The target was the HTH-type transcriptional regulator KmtR from Actinomycetes: MVDEPELLDPELLADAAAAFGILSATSRLQIVWLLAAGPRDVGTLATALGQPVAAVSQHLAKLKLAGLVRARRDGRHQIYVIDDPGVVEVVRAVVASRTARRPEAPGERGTA

The starting binder was a 112-residue nanobody (VHH): EVQLVESGGGLVQAGGSLRLSCVASGITLSNYQLAWYRQPPGNERDWVATIIGSTTFYADSVKGRFTVSRDNAKNTLYLQMNSLEPEDTATYYCWDVRRDIWGQGTLVTVSS

Structure prediction before any mutation:
Amino acid sequence: MVDEPELLDPELLADAAAAFGILSATSRLQIVWLLAAGPRDVGTLATALGQPVAAVSQHLAKLKLAGLVRARRDGRHQIYVIDDPGVVEVVRAVVASRTARRPEAPGERGTA
Amino acid sequence: EVQLVESGGGLVQAGGSLRLSCVASGITLSNYQLAWYRQPPGNERDWVATIIGSTTFYADSVKGRFTVSRDNAKNTLYLQMNSLEPEDTATYYCWDVRRDIWGQGTLVTVSS
Repeated sequence: MVDEPELLDPELLADAAAAFGILSATSRLQIVWLLAAGPRDVGTLATALGQPVAAVSQHLAKLKLAGLVRARRDGRHQIYVIDDPGVVEVVRAVVASRTARRPEAPGERGTA
Repeated sequence: EVQLVESGGGLVQAGGSLRLSCVASGITLSNYQLAWYRQPPGNERDWVATIIGSTTFYADSVKGRFTVSRDNAKNTLYLQMNSLEPEDTATYYCWDVRRDIWGQGTLVTVSS
């Protein structure tokens, strides 16, 4: 008979659960993915998401408070960078899993 | 103290290959966001590739020709460059995105 698996420390478990809660928004998932490719300012993110700067700023504030991204000055503008590289691995794994289960999207090329 | 040192640059004929190295000291490269940038003569630095954890991203101009990888045992980031073209001529820099630390660069010259 194998022993019971080790339980996660309660404080670590709460922290991890909070990070998943922050990632449960489509906009915040997309922001993390974009920032994984490289630093971006709020304006560039807003354009990419097709959302107002104010909405993206609120998402960035939540990601920053959760320790997932960090702001840094670049001249007169603030840029955002990933501050928790592990979050990117989680997002990639989930995206890969969900992509493998999807029916082929309308308009996809490569279905002949 | 964190330090990044690039090497492996040089003169290569069009169609050739080079592998660049970026050796880090004072930090462990594993799981951090690292990027390659290049600065063509007289131009701004352009993004080339990013690695964060096991996830990689590439600029459209280098997709399929360049590969970024990491050897954690050697604390080294690599950029394998194949099918080189004269427009790839640039000084190549590695960048620790989280810490905002750049290497000194290594010059790549691609002759026709």

The site on KmtR combined a helix end and its following loop (W33 to P39), strand residues R70, R72, V81 and I82, and a stretch running from D83 into a second helix (P85 to R92). The nanobody's CDR2 lay across both helices, while its Q33 in CDR1 and W47 in the framework met the end of the first. CDR3 covered the strands and target P39 and D83. Numbering is sequential along each chain and follows no antibody scheme.

All structures and outcomes here were computed rather than measured, with each design judged at its predicted interface. Each trial mutated the working design, meaning the best one up to that point.

## Trial 1: T55N/F57Y

T55N/F57Y, compared with the starting design, was predicted to reduce affinity for the target. In CDR2, T55 had packed against target W33, V88 and R92 and hydrogen-bonded to E89 and R92, while binder F57 had rested on target W33, A36 and A37. The variant could not be placed reliably and was dropped. Both mutations added polarity over a largely nonpolar patch, a plausible cost, though their effects could not be separated.

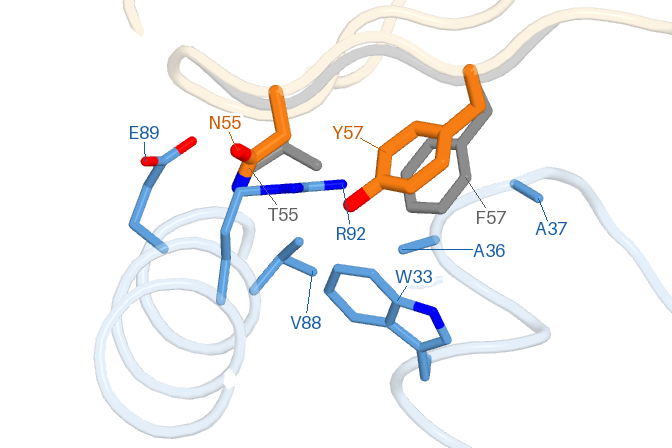
T55N/F57Y is overlaid on the earlier pose, with old side chains in gray, new ones in orange and target residues, including W33, A36, E89 and R92, in blue. In every panel, a dashed line is a polar contact in that particular model; some don't hold up in repeat predictions, and the text doesn't count them.

## Trial 2: T50I/T56D

Variant T50I/T56D was computed to be affinity-lowering. Binder T50 in CDR2 had touched target A37 and hydrogen-bonded to its backbone, whereas binder T56 had no consistent partner. No dependable pose emerged. Isoleucine lacks threonine's hydroxyl, so a lost hydrogen bond was one possible cause, but the new charge at 56 may also have mattered. Neither mutation was kept.

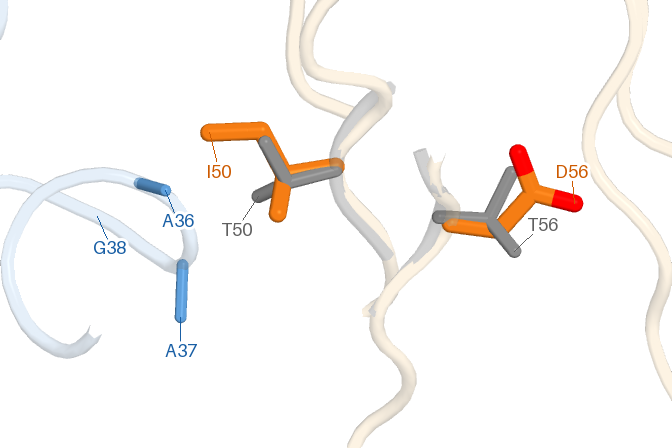
T50I/T56D is superimposed on the earlier pose beside target A36, A37 and G38.

## Trial 3: Q33V

The Q33V mutant looked like a step backward in the prediction. Binder Q33 had reached from CDR1 to hydrogen-bond with the backbone of target L35 and A36. The end of a helix typically exposes carbonyls that suit an amide donor, and valine is both shorter and unable to donate from its side chain. That probably explained the loss, although the variant's binding mode was uncertain. Glutamine stayed.

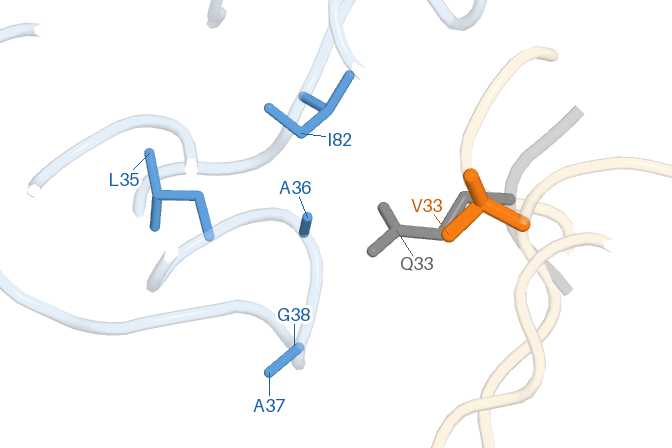
Q33V is shown with target L35, A36, A37, G38 and I82.

## Trial 4: I52V/R98L

I52V/R98L was predicted to enhance affinity relative to the working design. In CDR2, the smaller V52 still met target P85 and V88 but no longer reached I82. In CDR3, R98 had formed a salt bridge with target D83 while sitting close to the like charge of target R70. L98 instead packed against both, and its backbone hydrogen bond moved from target R70 to R72. Binder D100 lost its salt bridge to that same R72.

Relief of charge repulsion may have outweighed the two lost salt bridges, but the gain belonged to the pair. Both mutations entered the working design.

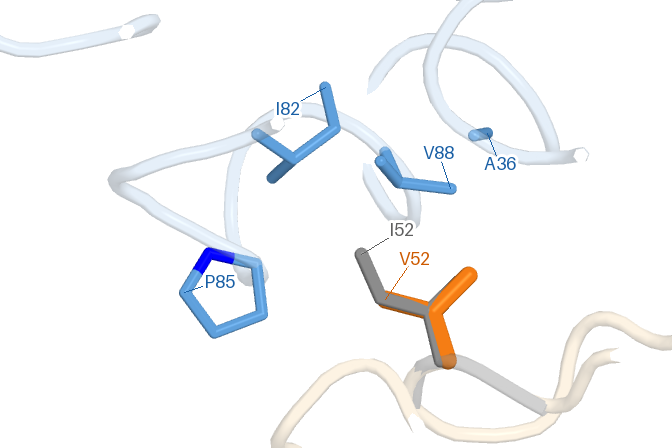
I52V is shown among target A36, I82, P85 and V88.

## Trial 5: Q33R

Variant Q33R was modelled as strongly affinity-lowering. In the working design, binder Q33 lay against target I82 as well as bonding to the backbone of L35 and A36. Arginine can donate hydrogen bonds too, yet it gave no trustworthy pose and was discarded. Together with the valine result, this suggested that the position needed glutamine's particular length and neutral polar tip.

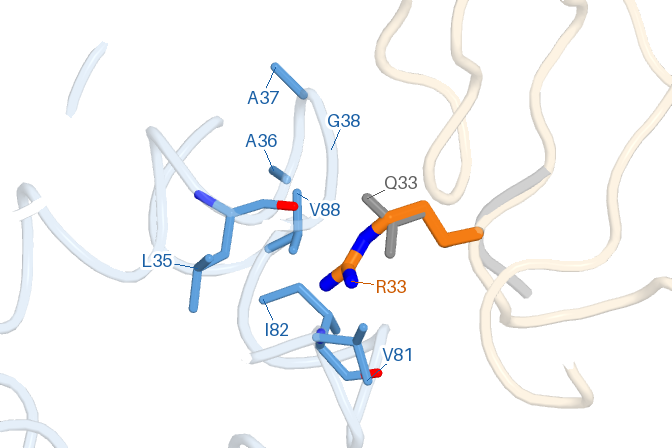
Q33R is laid onto the earlier pose near target L35, A36, V81 and I82.

## Trial 6: F57L/L98I

Frankly, the F57L/L98I mutant looked like a large step backward in the model. Binder F57 had covered target W33, A36 and A37, and binder L98 had lain against target R70 and D83. The new contacts could not be established. Both replacements were still hydrophobic, which pointed to shape: leucine lacks the flat ring, and isoleucine branches closer to the backbone. Either could have been responsible, and neither was retained.

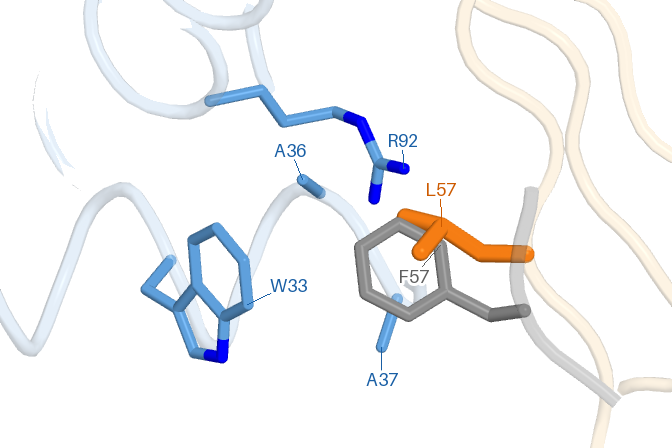
F57L is shown against target W33, A36, A37 and R92.

## Trial 7: N31D/L98E

N31D/L98E, compared with the working design, was predicted to reduce affinity sharply. Binder N31 in CDR1 had only grazed target P85, while L98 had made the more substantial contacts, with target R70, R72 and D83. A glutamate at 98 might seem suited to those arginines, but it could also have been repelled by D83 and would have given up leucine's nonpolar surface. With two added acids and no reliable pose, this remained conjecture. The pair was dropped.

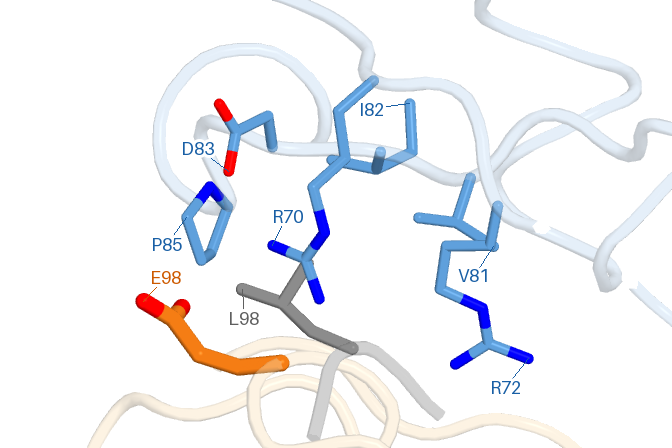
L98E is shown with nearby target residues, including R70, R72 and D83.

## Trial 8: S54N/F57A

Variant S54N/F57A came out of the computation as strongly affinity-lowering. Binder S54 in CDR2 had hydrogen-bonded to target E89 and R92, an arrangement that the longer asparagine might have disturbed. Alanine at 57 removed the whole ring that had covered target W33, A36 and A37, probably leaving that patch poorly filled. The model did not settle on a convincing complex, and the working design stood.

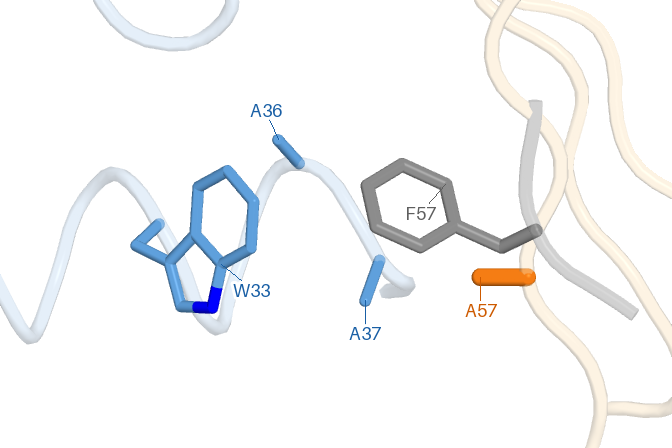
F57A is shown facing target W33, A36 and A37.

## Trial 9: S54N/T55A

The S54N/T55A mutant looked like a major setback in the prediction. These neighbouring CDR2 residues had both hydrogen-bonded to target E89 and R92, and T55 had also packed against target W33 and V88. The variant, whose position on the target was unresolved, lacked both hydroxyls and some packing bulk. Because S54N had again come with a second mutation, its own cost was unknown. Both were set aside.

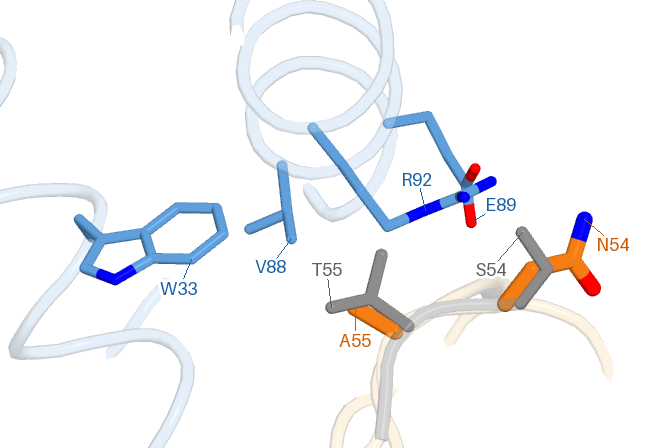
S54N/T55A is shown beside target W33, V88, E89 and R92.

## Trial 10: Y32E

Y32E was predicted to enhance affinity over the working design. This CDR1 position made only glancing contact with target P85, whether as tyrosine or as glutamate, and elsewhere binder S54 lost its hydrogen bond to target R92. The contacts therefore did not explain the gain. Y32E was carried forward alongside I52V/R98L.

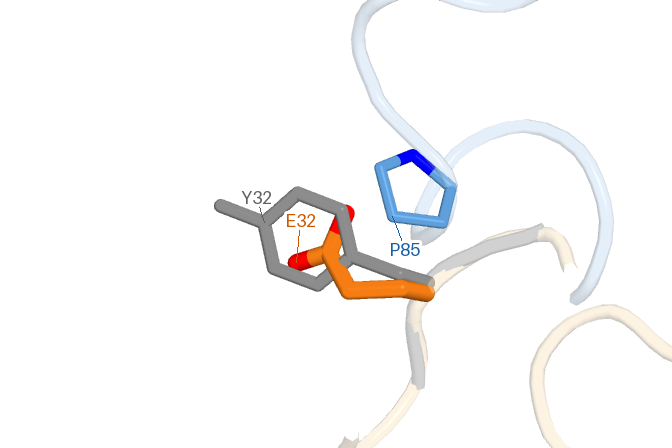
Y32E is shown with target P85.

## Trial 11: E32Y/V52I

Variant E32Y/V52I was computed to be strongly affinity-lowering. It restored two starting residues, at a point where binder E32 brushed target P85 and binder V52 sat against target P85 and V88. This left R98L as the only difference from the start, and no reliable pose was found. The result hinted that the smaller side chain at 52 mattered when leucine occupied 98, though the simultaneous loss of E32 clouded that reading. E32 and V52 stayed.

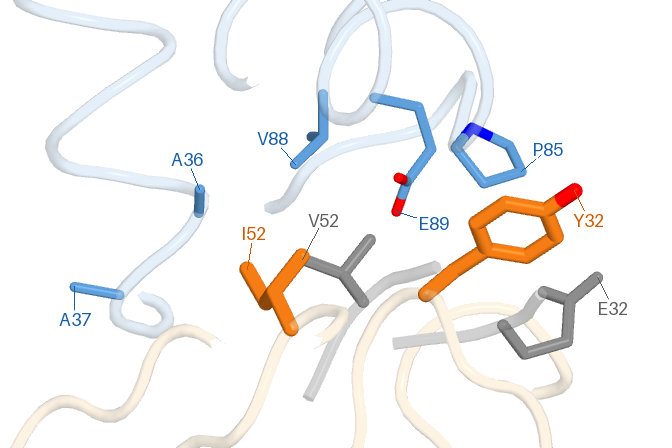
E32Y/V52I is shown with target A36, A37, P85, V88 and E89.

## Trial 12: F57I/V97F

In the model, the F57I/V97F mutant looked like a long step backward. Binder V97 in CDR3 had fitted against target P39 and V81, with a backbone hydrogen bond to R72, and phenylalanine may have been too large for that space. Isoleucine at 57 meanwhile removed the aromatic ring next to target W33. There was no credible pose to help distinguish these explanations, and neither mutation was kept.

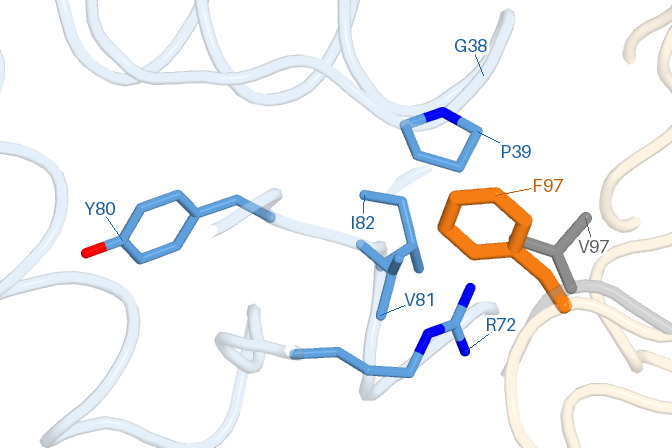
V97F is overlaid on the earlier pose near target P39, R72, Y80 and V81.

## Trial 13: S30G/G53Y

S30G/G53Y, compared with the working design, was predicted to enhance affinity. Binder position 30 in CDR1 had no persistent target contact before or after. In CDR2, G53 had scarcely reached target E89, whereas Y53 packed along P85, G86 and E89. Target G86, having no side chain, plausibly left room for a flat ring against the helix.

Binder S54 lost its backbone hydrogen bond to target E89, and T55 lost both of its bonds to that residue. The new packing may have more than repaid those losses, although an indirect contribution from S30G could not be excluded. Both mutations joined the working design.

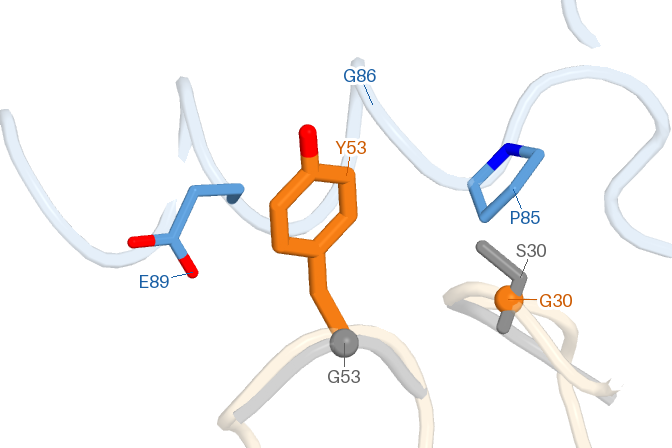
S30G/G53Y is shown with target P85, G86 and E89.

## Trial 14: T50D/T55S

Variant T50D/T55S was modelled as strongly affinity-lowering. Binder T50 had bonded to the backbone of target A37, where a negative charge would be expected to sit poorly among helix-end carbonyls. Binder T55 now contributed only packing, against target W33, V88 and R92, so serine's missing methyl group could have mattered even though the hydroxyl remained. The variant could not be positioned with confidence, and both threonines stayed.

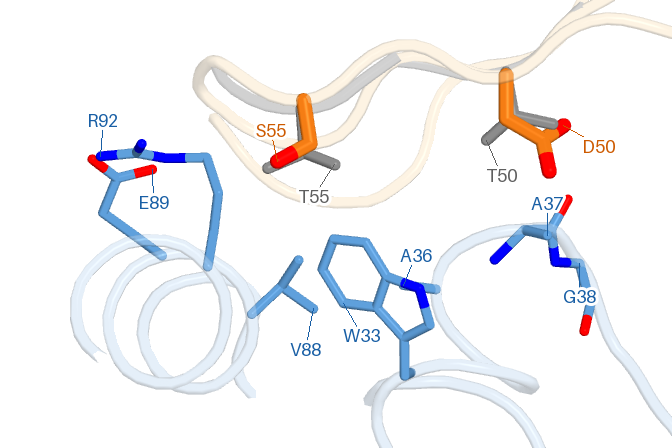
T50D/T55S is superimposed on the earlier pose with target residues including W33, A37, V88 and R92.

## Trial 15: Y53N/S54Y

Honestly, the Y53N/S54Y mutant looked like a large step backward in the prediction. Binder N53 touched and hydrogen-bonded to target E89 but lacked the tyrosine's contacts with P85 and G86. Binder Y54 leaned on E89 in place of serine's hydrogen bond. Elsewhere, binder N31 gained packing against target P85, and binder L98 lost its contact with target D83. A ring one position along apparently could not substitute for one at 53, and the pair was dropped.

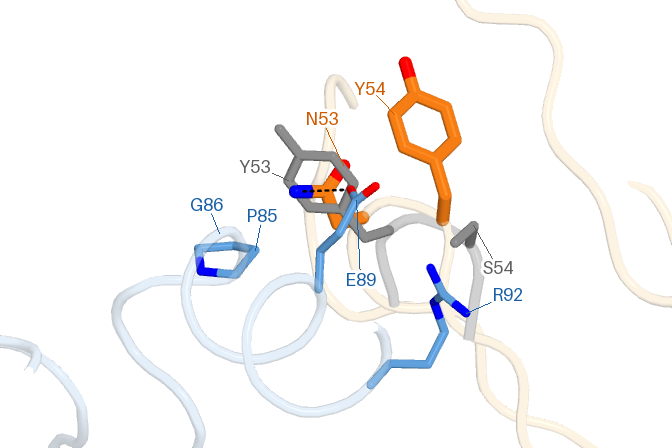
Y53N/S54Y is shown beside target P85, G86, E89 and R92.

## Trial 16: Y53K

Y53K was predicted to reduce affinity greatly relative to the working design. Binder Y53 had covered target P85, G86 and E89. Lysine could in principle have paired with E89, but no dependable pose resulted. As a single mutation, this supported the inference that a broad ring suited the spot better than a flexible chain with a complementary charge. Tyrosine was retained.

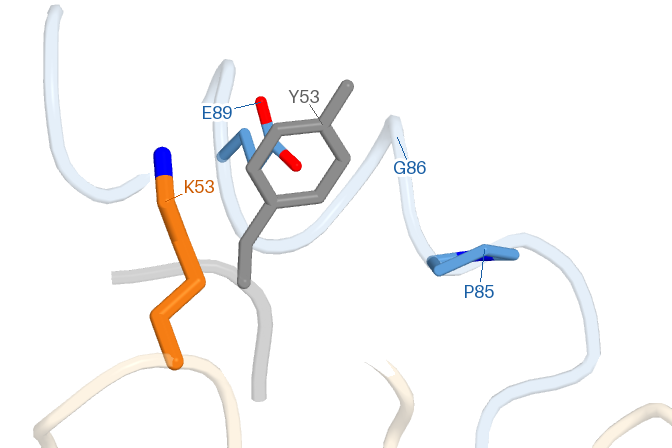
Y53K is shown with target P85, G86 and E89.

## The resulting design

The best design came from trial 13 and carried S30G/Y32E/I52V/G53Y/R98L: EVQLVESGGGLVQAGGSLRLSCVASGITLGNEQLAWYRQPPGNERDWVATIVYSTTFYADSVKGRFTVSRDNAKNTLYLQMNSLEPEDTATYYCWDVLRDIWGQGTLVTVSS

Its predicted binding was far better than that of the starting nanobody, with moderate confidence in the modelled interface.

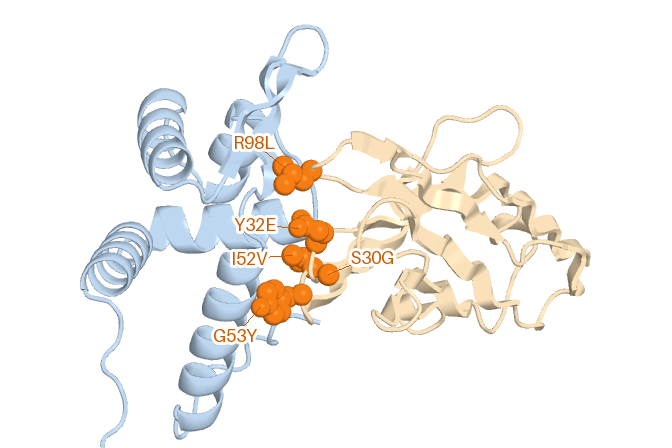
The whole final complex is shown with the target in pale blue, the binder in pale orange and the side chains that differ from the start as orange spheres.

## What the predictions favored

Across the target's helices, the predictions favored a closely fitted CDR2. That meant tyrosine at binder 53 over target P85, G86 and E89, a compact valine at 52 against target P85 and V88, and threonine at 55 with phenylalanine at 57 around target W33. Every replacement of binder T55 or F57 fared worse, though always in company with another mutation. Neutral polar side chains supplied the hydrogen bonds, from binder Q33 and T50 to the target backbone at L35 to A37, and from binder S54 to target E89.

On the strand side, the favored CDR3 was largely nonpolar, with W95 and V97 at target P39, V97 also at V81, and L98 at R70 and D83. The backbones of binder 97 and 98 bonded to target R72, against which binder D100 also rested. Glutamate was preferred to tyrosine at binder 32 for no evident structural reason.

The predictions argued most directly against valine or arginine at binder 33 and lysine at 53. On the weaker evidence of paired mutations, they also discouraged acids at 50 or 98, extra bulk at 97 and changes to the ring at 57. Despite the charged residues around this site, they tended to favor well-shaped packing, even at the cost of some salt bridges and hydrogen bonds.